Interviewer: Which surface of the target does the binder cover?

Designer: A largely hydrophobic, mostly helical patch on a bacterial glycosyl transferase family 28 C-terminal domain-containing protein. The binder, a 63-residue minibinder, lies against it mainly through its third helix. All structures here are computed, as is every verdict on whether binding rises, falls or holds.

Interviewer: The target sequence is MFSGKLSHLPESGKNYFYGGVLSSITRQPNVEEDLDILISVSGPEPQRTVFEEKILKEIHHLPGRKVVVLGKTEVVSLIEDAPNLKVYSHIPRQQMELLVNKARLVISRPGYSTLMELAELGKRALLVPTPGQTEQDYLAQLMMSNQWFYCVTQNKLDLGKDVEIAKTFSGLYLPNATQNTVNKVFNTLL

The starting binder is MFKLLEIILNGDPDEAMKIIQEMMEEAEKEIEKSGDKEEKKELIMILLALYALKNILEKIKKQ

Predicted starting complex, target first:
Amino acid sequence: MFSGKLSHLPESGKNYFYGGVLSSITRQPNVEEDLDILISVSGPEPQRTVFEEKILKEIHHLPGRKVVVLGKTEVVSLIEDAPNLKVYSHIPRQQMELLVNKARLVISRPGYSTLMELAELGKRALLVPTPGQTEQDYLAQLMMSNQWFYCVTQNKLDLGKDVEIAKTFSGLYLPNATQNTVNKVFNTLL
Amino acid sequence: MFKLLEIILNGDPDEAMKIIQEMMEEAEKEIEKSGDKEEKKELIMILLALYALKNILEKIKKQ
């Protein structure tokens, strides 16, 4: 099973790895940062719904232009459309890439791919680990201890307070670091 | 230089997973020891890439 599927790779194994890891992220410096907060609700149930409920309960009280993407199925796209708040059930990848470029602050889970995207684009963030996912907890603590991203556990999340704290963290900006790191892993460590 | 990639392509995903996990543990140790912020950033990006490799292998094993 495993070896047979890898024989169908369109390019060398190096290019397969790049396609799976580096799927994505172009900083678009000509895009105006006109979105105050982008919130990506992700992860498996039931914690996705718990996170969604905490966000939607508090989001209307936050100032500024806000977009929430709920990470649901592709069946429904726009759930709420208010002057400073849009709530989507799902959006296409290209639209998400644009919104991340527009955002002044990103609220999300600290997954490895999200952290790579944030670092590539130099975004500030508030990170909310999925309860019970020790890898996310570790990554969140690593970011917070270096003062790059503020992190808060889901049950203690208070958007009004925590957004303001997150704005005082510097972000982590490593342009082209994802590509360069993958090259190092293939050429030096592997 | 491409030992892990050779393991992946030649078909033992359990051995590849073991190597990835060992590399992740070593990266974590080096991050904890590092006193240089720029070195830490490089080590953290290596760790994130290793998480990505782990995820790719987990998807392959489920097929």

Does binding rise with D12K/A49E?

Designer: No, it is predicted to fall. Binder loop position 12 has no lasting target contact either way. A49, on helix 3, grazes the target's F17, T181 and V185, whereas glutamate rests against T181, and the binder moves, losing contacts with target F186, L189 and W148. A charge in greasy surroundings is a plausible cause, though the replacements aren't separated.

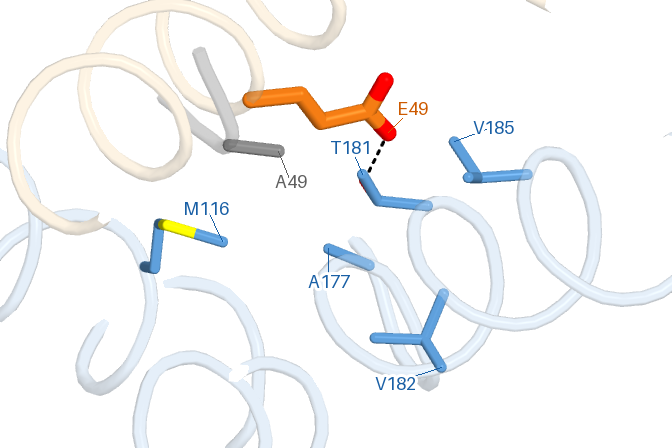
A49E near target T181 and V185, with the old side chain gray, the new one orange and target residues blue. Only one of the repeated predictions is pictured each time, with dashes for its possible hydrogen bonds; only those that persist from model to model count as bonds in the text.

Interviewer: Is the A49L version better than the running best, still the starting design?

Designer: No, they are on par in the predictions. Leucine reaches target F17, L22, T181, V182 and V185, so a larger hydrophobic group fits. But the binder resettles and loses touch with target F186 and Y16, which may offset the gain.

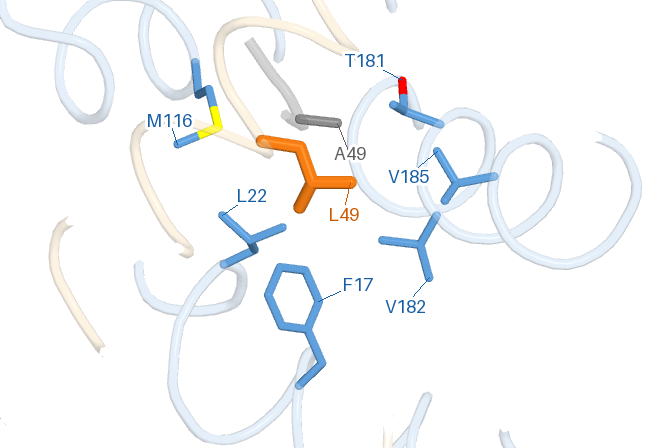
A49L with target F17, L22, T181, V182 and V185.

Interviewer: Would L5R/N55D make it bind any differently?

Designer: Yes, more strongly in the model, and this becomes the running best. On helix 1, arginine gives up L5's contact with target F186. On helix 3, aspartate lies against target Y112 and hydrogen-bonds to it, as asparagine does. A charged acceptor might strengthen that bond, but the contacts don't explain the gain, and neither replacement can take sole credit.

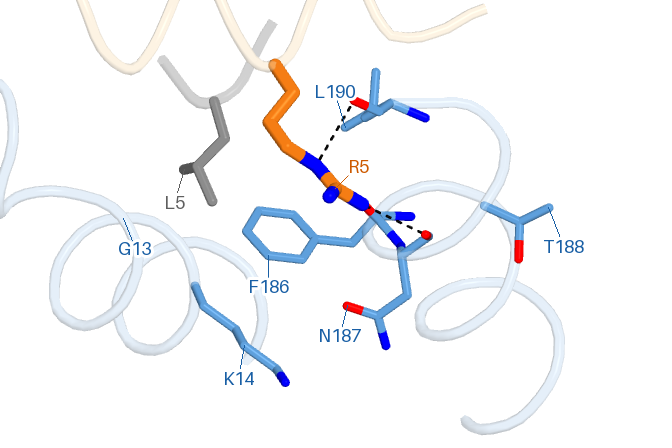
L5R near target F186, N187 and L190.

Interviewer: I need something at least as good as that. Does L53Y/D55M clear the bar?

Designer: No, its predicted binding falls short. Tyrosine keeps L53's contact with target F17, but methionine loses the hydrogen bond to target Y112. In the altered pose, binder K54 also loses its salt bridge to target E135. Losing these polar links probably hurts, though this trial can't apportion blame.

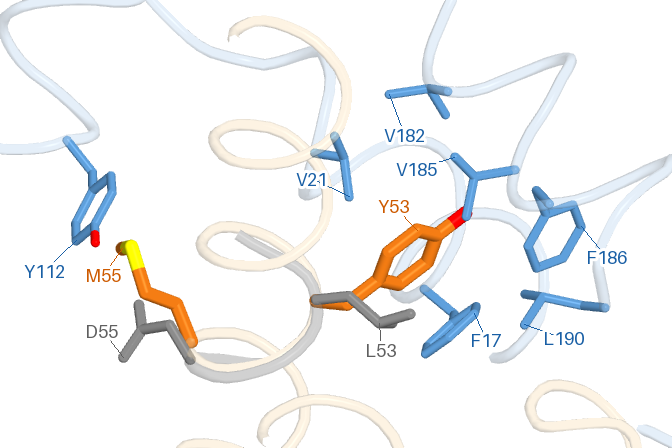
L53Y/D55M with target F17, V21 and Y112.

Interviewer: Does I56V raise binding?

Designer: No, the prediction stays flat. Binder I56, late in helix 3, nestles against target Y16, F17 and G20, while the shorter valine only brushes the two rings. New contacts with target L142 and T181 may compensate.

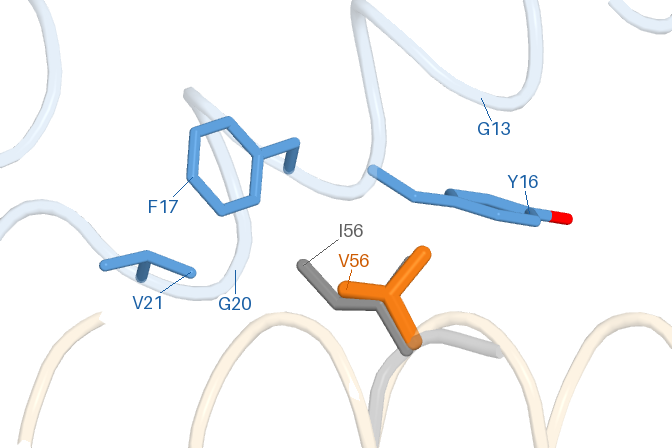
I56V beside target Y16, F17 and G20.

Interviewer: Does L9E make a better binder?

Designer: No, the two are predicted to be comparable. Neither side chain at this helix 1 position holds a steady target contact, which may be why a charge is tolerated.

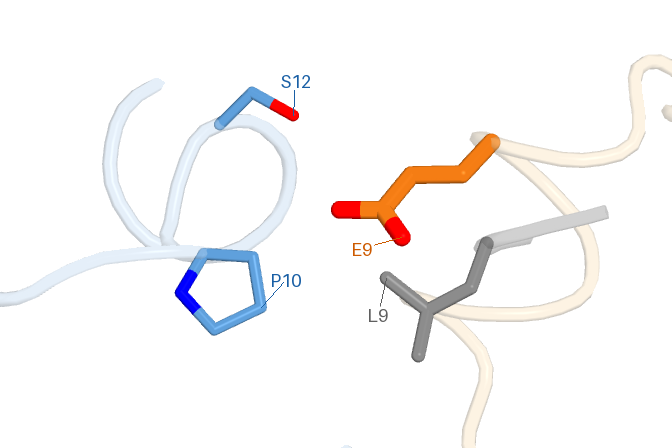
L9E near target P10 and S12, with the old binder laid onto the new pose.

Interviewer: Would L4A/K54M change binding?

Designer: Essentially no, according to the model. Binder position 4, on helix 1, has no stable contact before or after. Methionine at 54 drops the salt bridge to target E135, while helix 1 picks up target G13, F186 and L190. Either that bridge is dispensable or the new contacts make up for it.

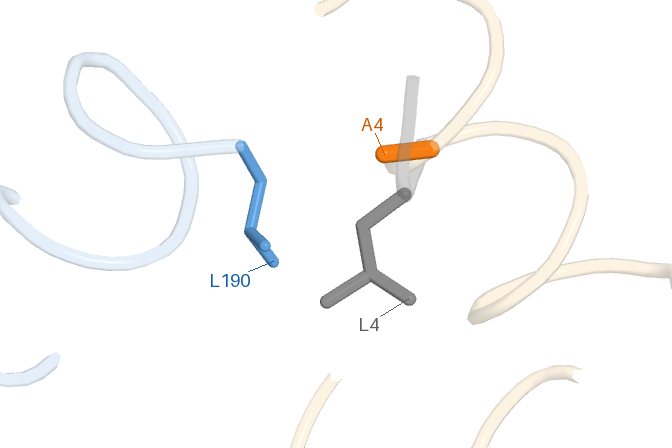
L4A near target L190.

Interviewer: Does D55M alone at least match the running best?

Designer: No, it is expected to bind more weakly. Methionine loses both the hydrogen bond and the close contact with target Y112, and new contacts at the binder's N-terminus don't rescue it. With the replacement isolated, I infer that position 55 needs a good partner for the tyrosine hydroxyl.

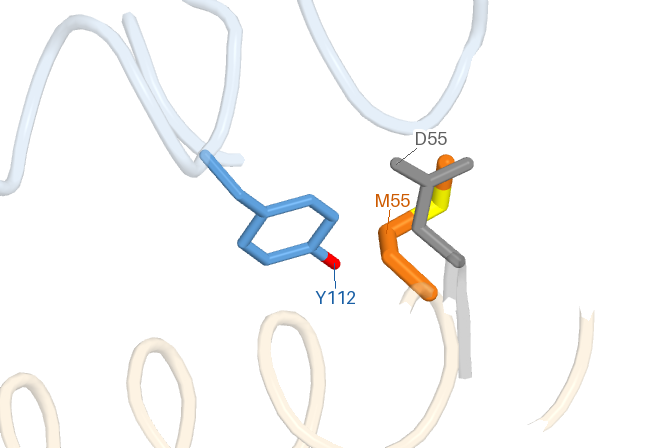
D55M beside target Y112.

Interviewer: Does binding go up after E28Q?

Designer: No, computed binding stays level. On helix 2, glutamate and glutamine both lean on target Y138. That suggests the contact depends on the side chain's body more than its charge.

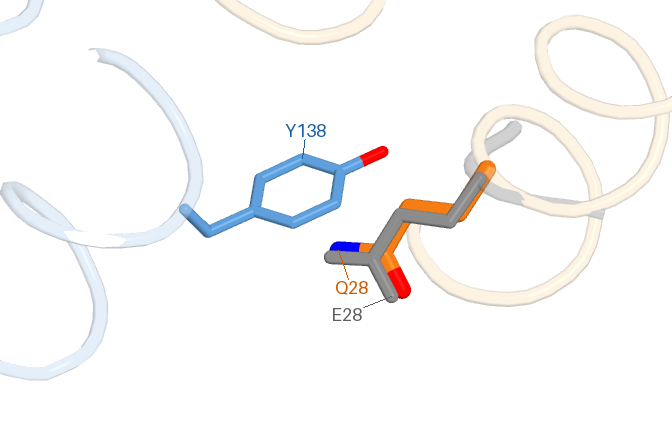
E28Q beside target Y138.

Interviewer: Is M45E/L48Y the better binder?

Designer: No, it is predicted to be poorer. Both positions lie mid-helix 3. M45 sits against target L174, A177 and T181; glutamate trades those for a hydrogen bond to N180 and a salt bridge to K184. L48 fits among target Y112, L115, M116 and L139; tyrosine keeps only M116. The polar links apparently can't repay the lost hydrophobic burial, though each replacement's share is unknown.

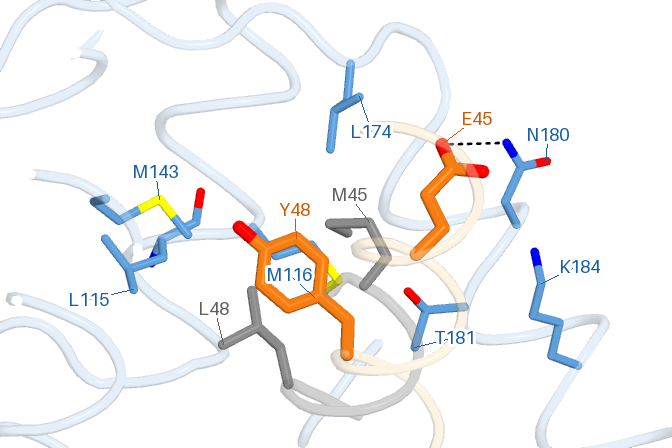
M45E/L48Y with target L115, M116, L174, N180 and K184.

Interviewer: Would L9Q/E28W bind any differently?

Designer: Yes, more weakly, by prediction. Binder position 9 remains without a regular contact. Tryptophan at 28 keeps target Y138 and adds L139 and L142, so the contacts don't explain the decline. The bulky ring may fit awkwardly, but it isn't tested alone.

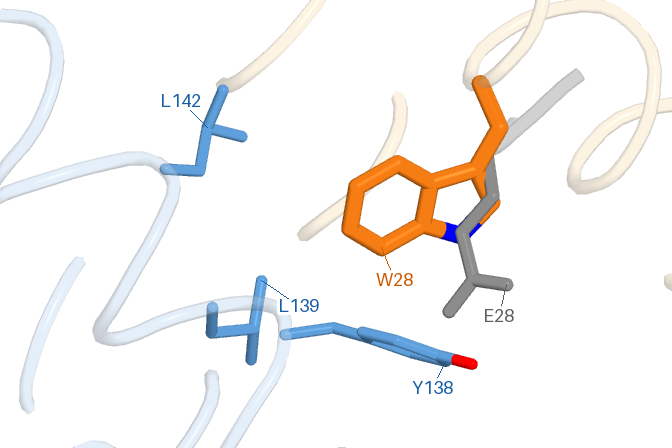
E28W with target Y138, L139 and L142.

Interviewer: Is M1A/E28M at least as good as the running best?

Designer: Yes, it matches it in the model. At the binder's tip, alanine skims target T188 and L189, where methionine has no settled contact. Methionine at 28 preserves the contact with target Y138, again suggesting that charge is optional there.

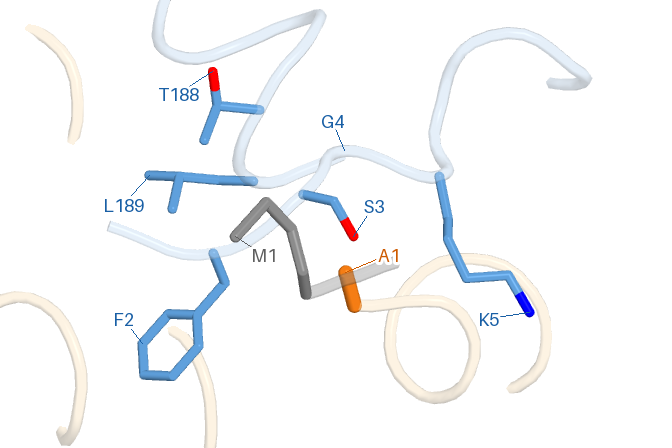
M1A near target T188 and L189.

Interviewer: Does L50F increase binding?

Designer: No, predicted binding holds steady. Binder L50, on helix 3, only just reaches target V185, and phenylalanine sits against it more fully. The ring fits, but that extra contact seems to add little.

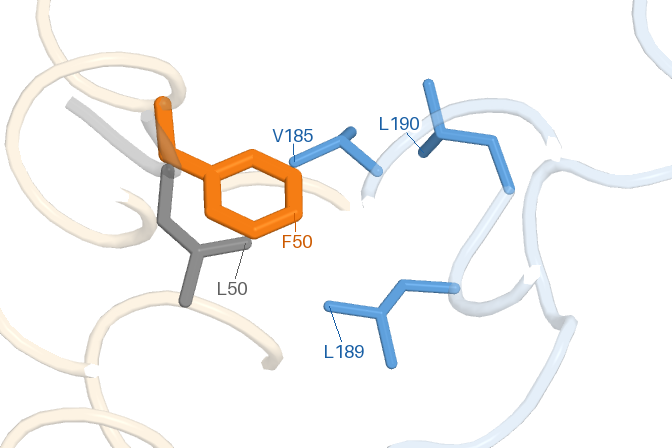
L50F near target V185, L189 and L190.

Interviewer: Does K41F beat the running best?

Designer: No, it is modelled as the poorer binder. Early in helix 3, both side chains meet target W148, L172 and L174, so the contacts leave the drop unexplained. Perhaps lysine's flexible carbon chain follows these loop residues with its charge in water, while a rigid ring forces the binder to move.

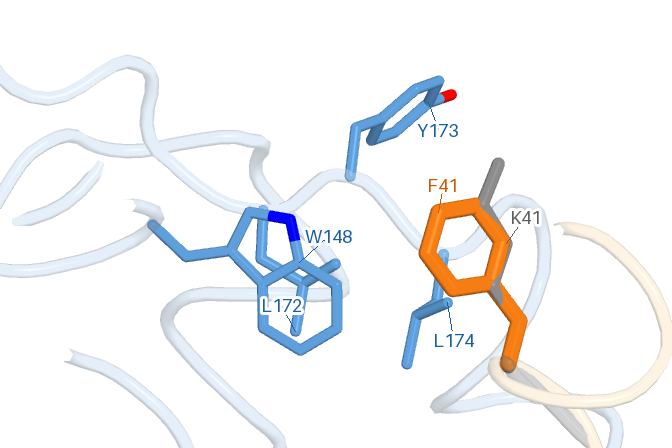
K41F with target W148, L172 and L174, the old binder laid onto the new pose.

Interviewer: Would E28M/A52G alter binding?

Designer: No, the prediction is essentially unchanged. Methionine again stays with target Y138. Binder A52, on helix 3, touches target Y112, while glycine makes only glancing contact with it and V21. That methyl group appears expendable in this pairing.

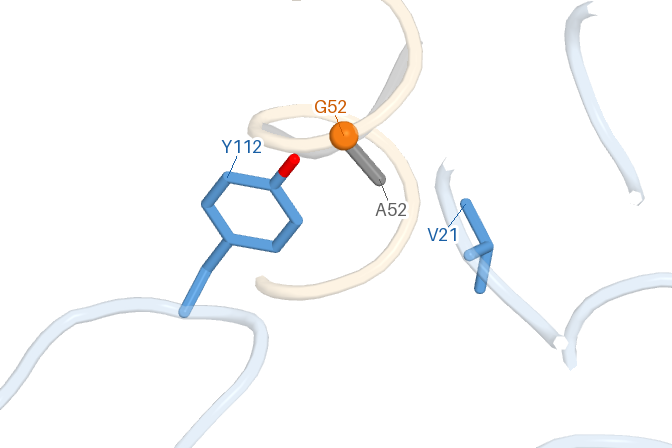
A52G beside target V21 and Y112.

Interviewer: Does K54R meet the standard of the running best?

Designer: Yes, it is predicted to surpass it, and becomes the new running best. Arginine keeps the salt bridge to target E135, and binder I46 gains contact with target T181. The broad guanidinium group may pair better with the carboxylate. Since the earlier variant with methionine here holds level, I read this as a bonus from arginine more than a need for charge.

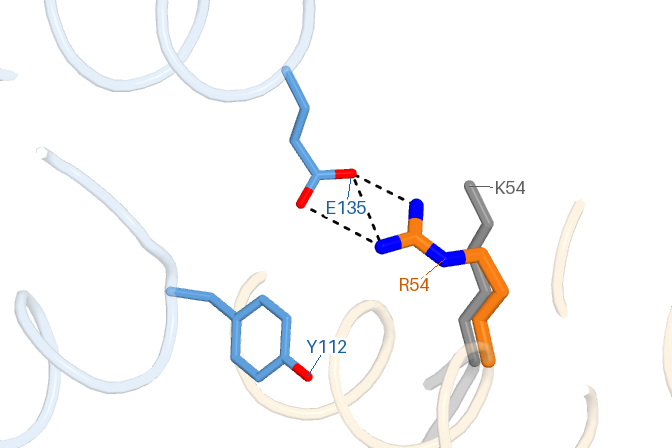
K54R with target E135 and Y112.

Interviewer: Does binding rise with A52I?

Designer: No, it falls in the prediction. Isoleucine touches target V21 and Y112, as alanine does, but the binder repositions. Its D55 loses the hydrogen bond to Y112, which R54 takes up, and its I60 leaves target Y16. With glycine tolerated earlier, the likely problem is a branched side chain crowding a tight space.

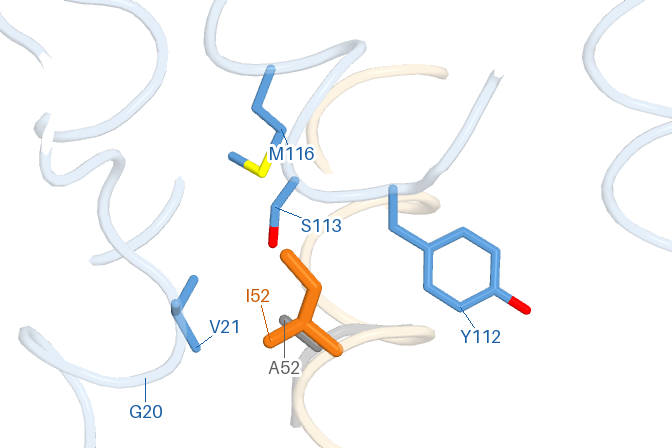
A52I with target G20, V21 and Y112.

Interviewer: Which design is best overall?

Designer: The one carrying L5R/K54R/N55D. It is predicted to bind far better than the start, with a confidently modelled interface in which binder R5 does lie against target F186. Its sequence is MFKLREIILNGDPDEAMKIIQEMMEEAEKEIEKSGDKEEKKELIMILLALYALRDILEKIKKQ

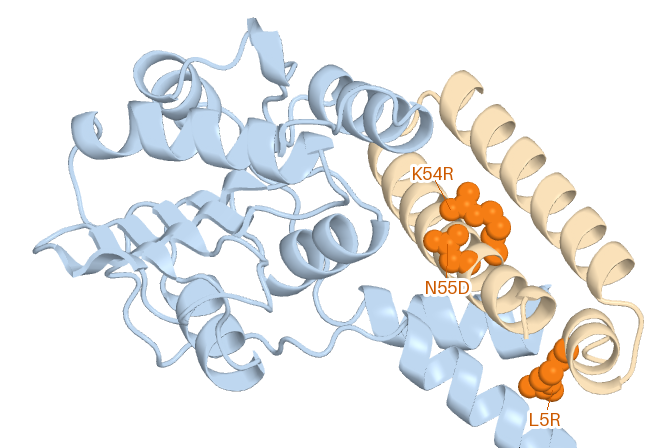
The final complex, with the target pale blue, the binder pale orange and side chains that differ from the start as orange spheres.

Interviewer: So what does this target want from a binder?

Designer: The predictions favor a hydrophobic face on helix 3. Binder I44, M45 and L48 cover the region around target L142, L174 and M116, while L53 and I56 cover F17. Alongside, they favor a hydrogen-bond acceptor such as aspartate at 55 for target Y112, arginine at 54 for E135, lysine over phenylalanine at 41, and a small residue at 52.

Binder position 28 accepts glutamate, glutamine or methionine, and 49, 50 and 56 tolerate the other hydrophobic side chains tried, without predicted gain. Avoid methionine at 55 and isoleucine at 52. Be wary of glutamate at 45 or 49, tyrosine at 48 and tryptophan at 28, although each appears only in a pair. Added contacts alone are a poor guide to predicted binding on this surface.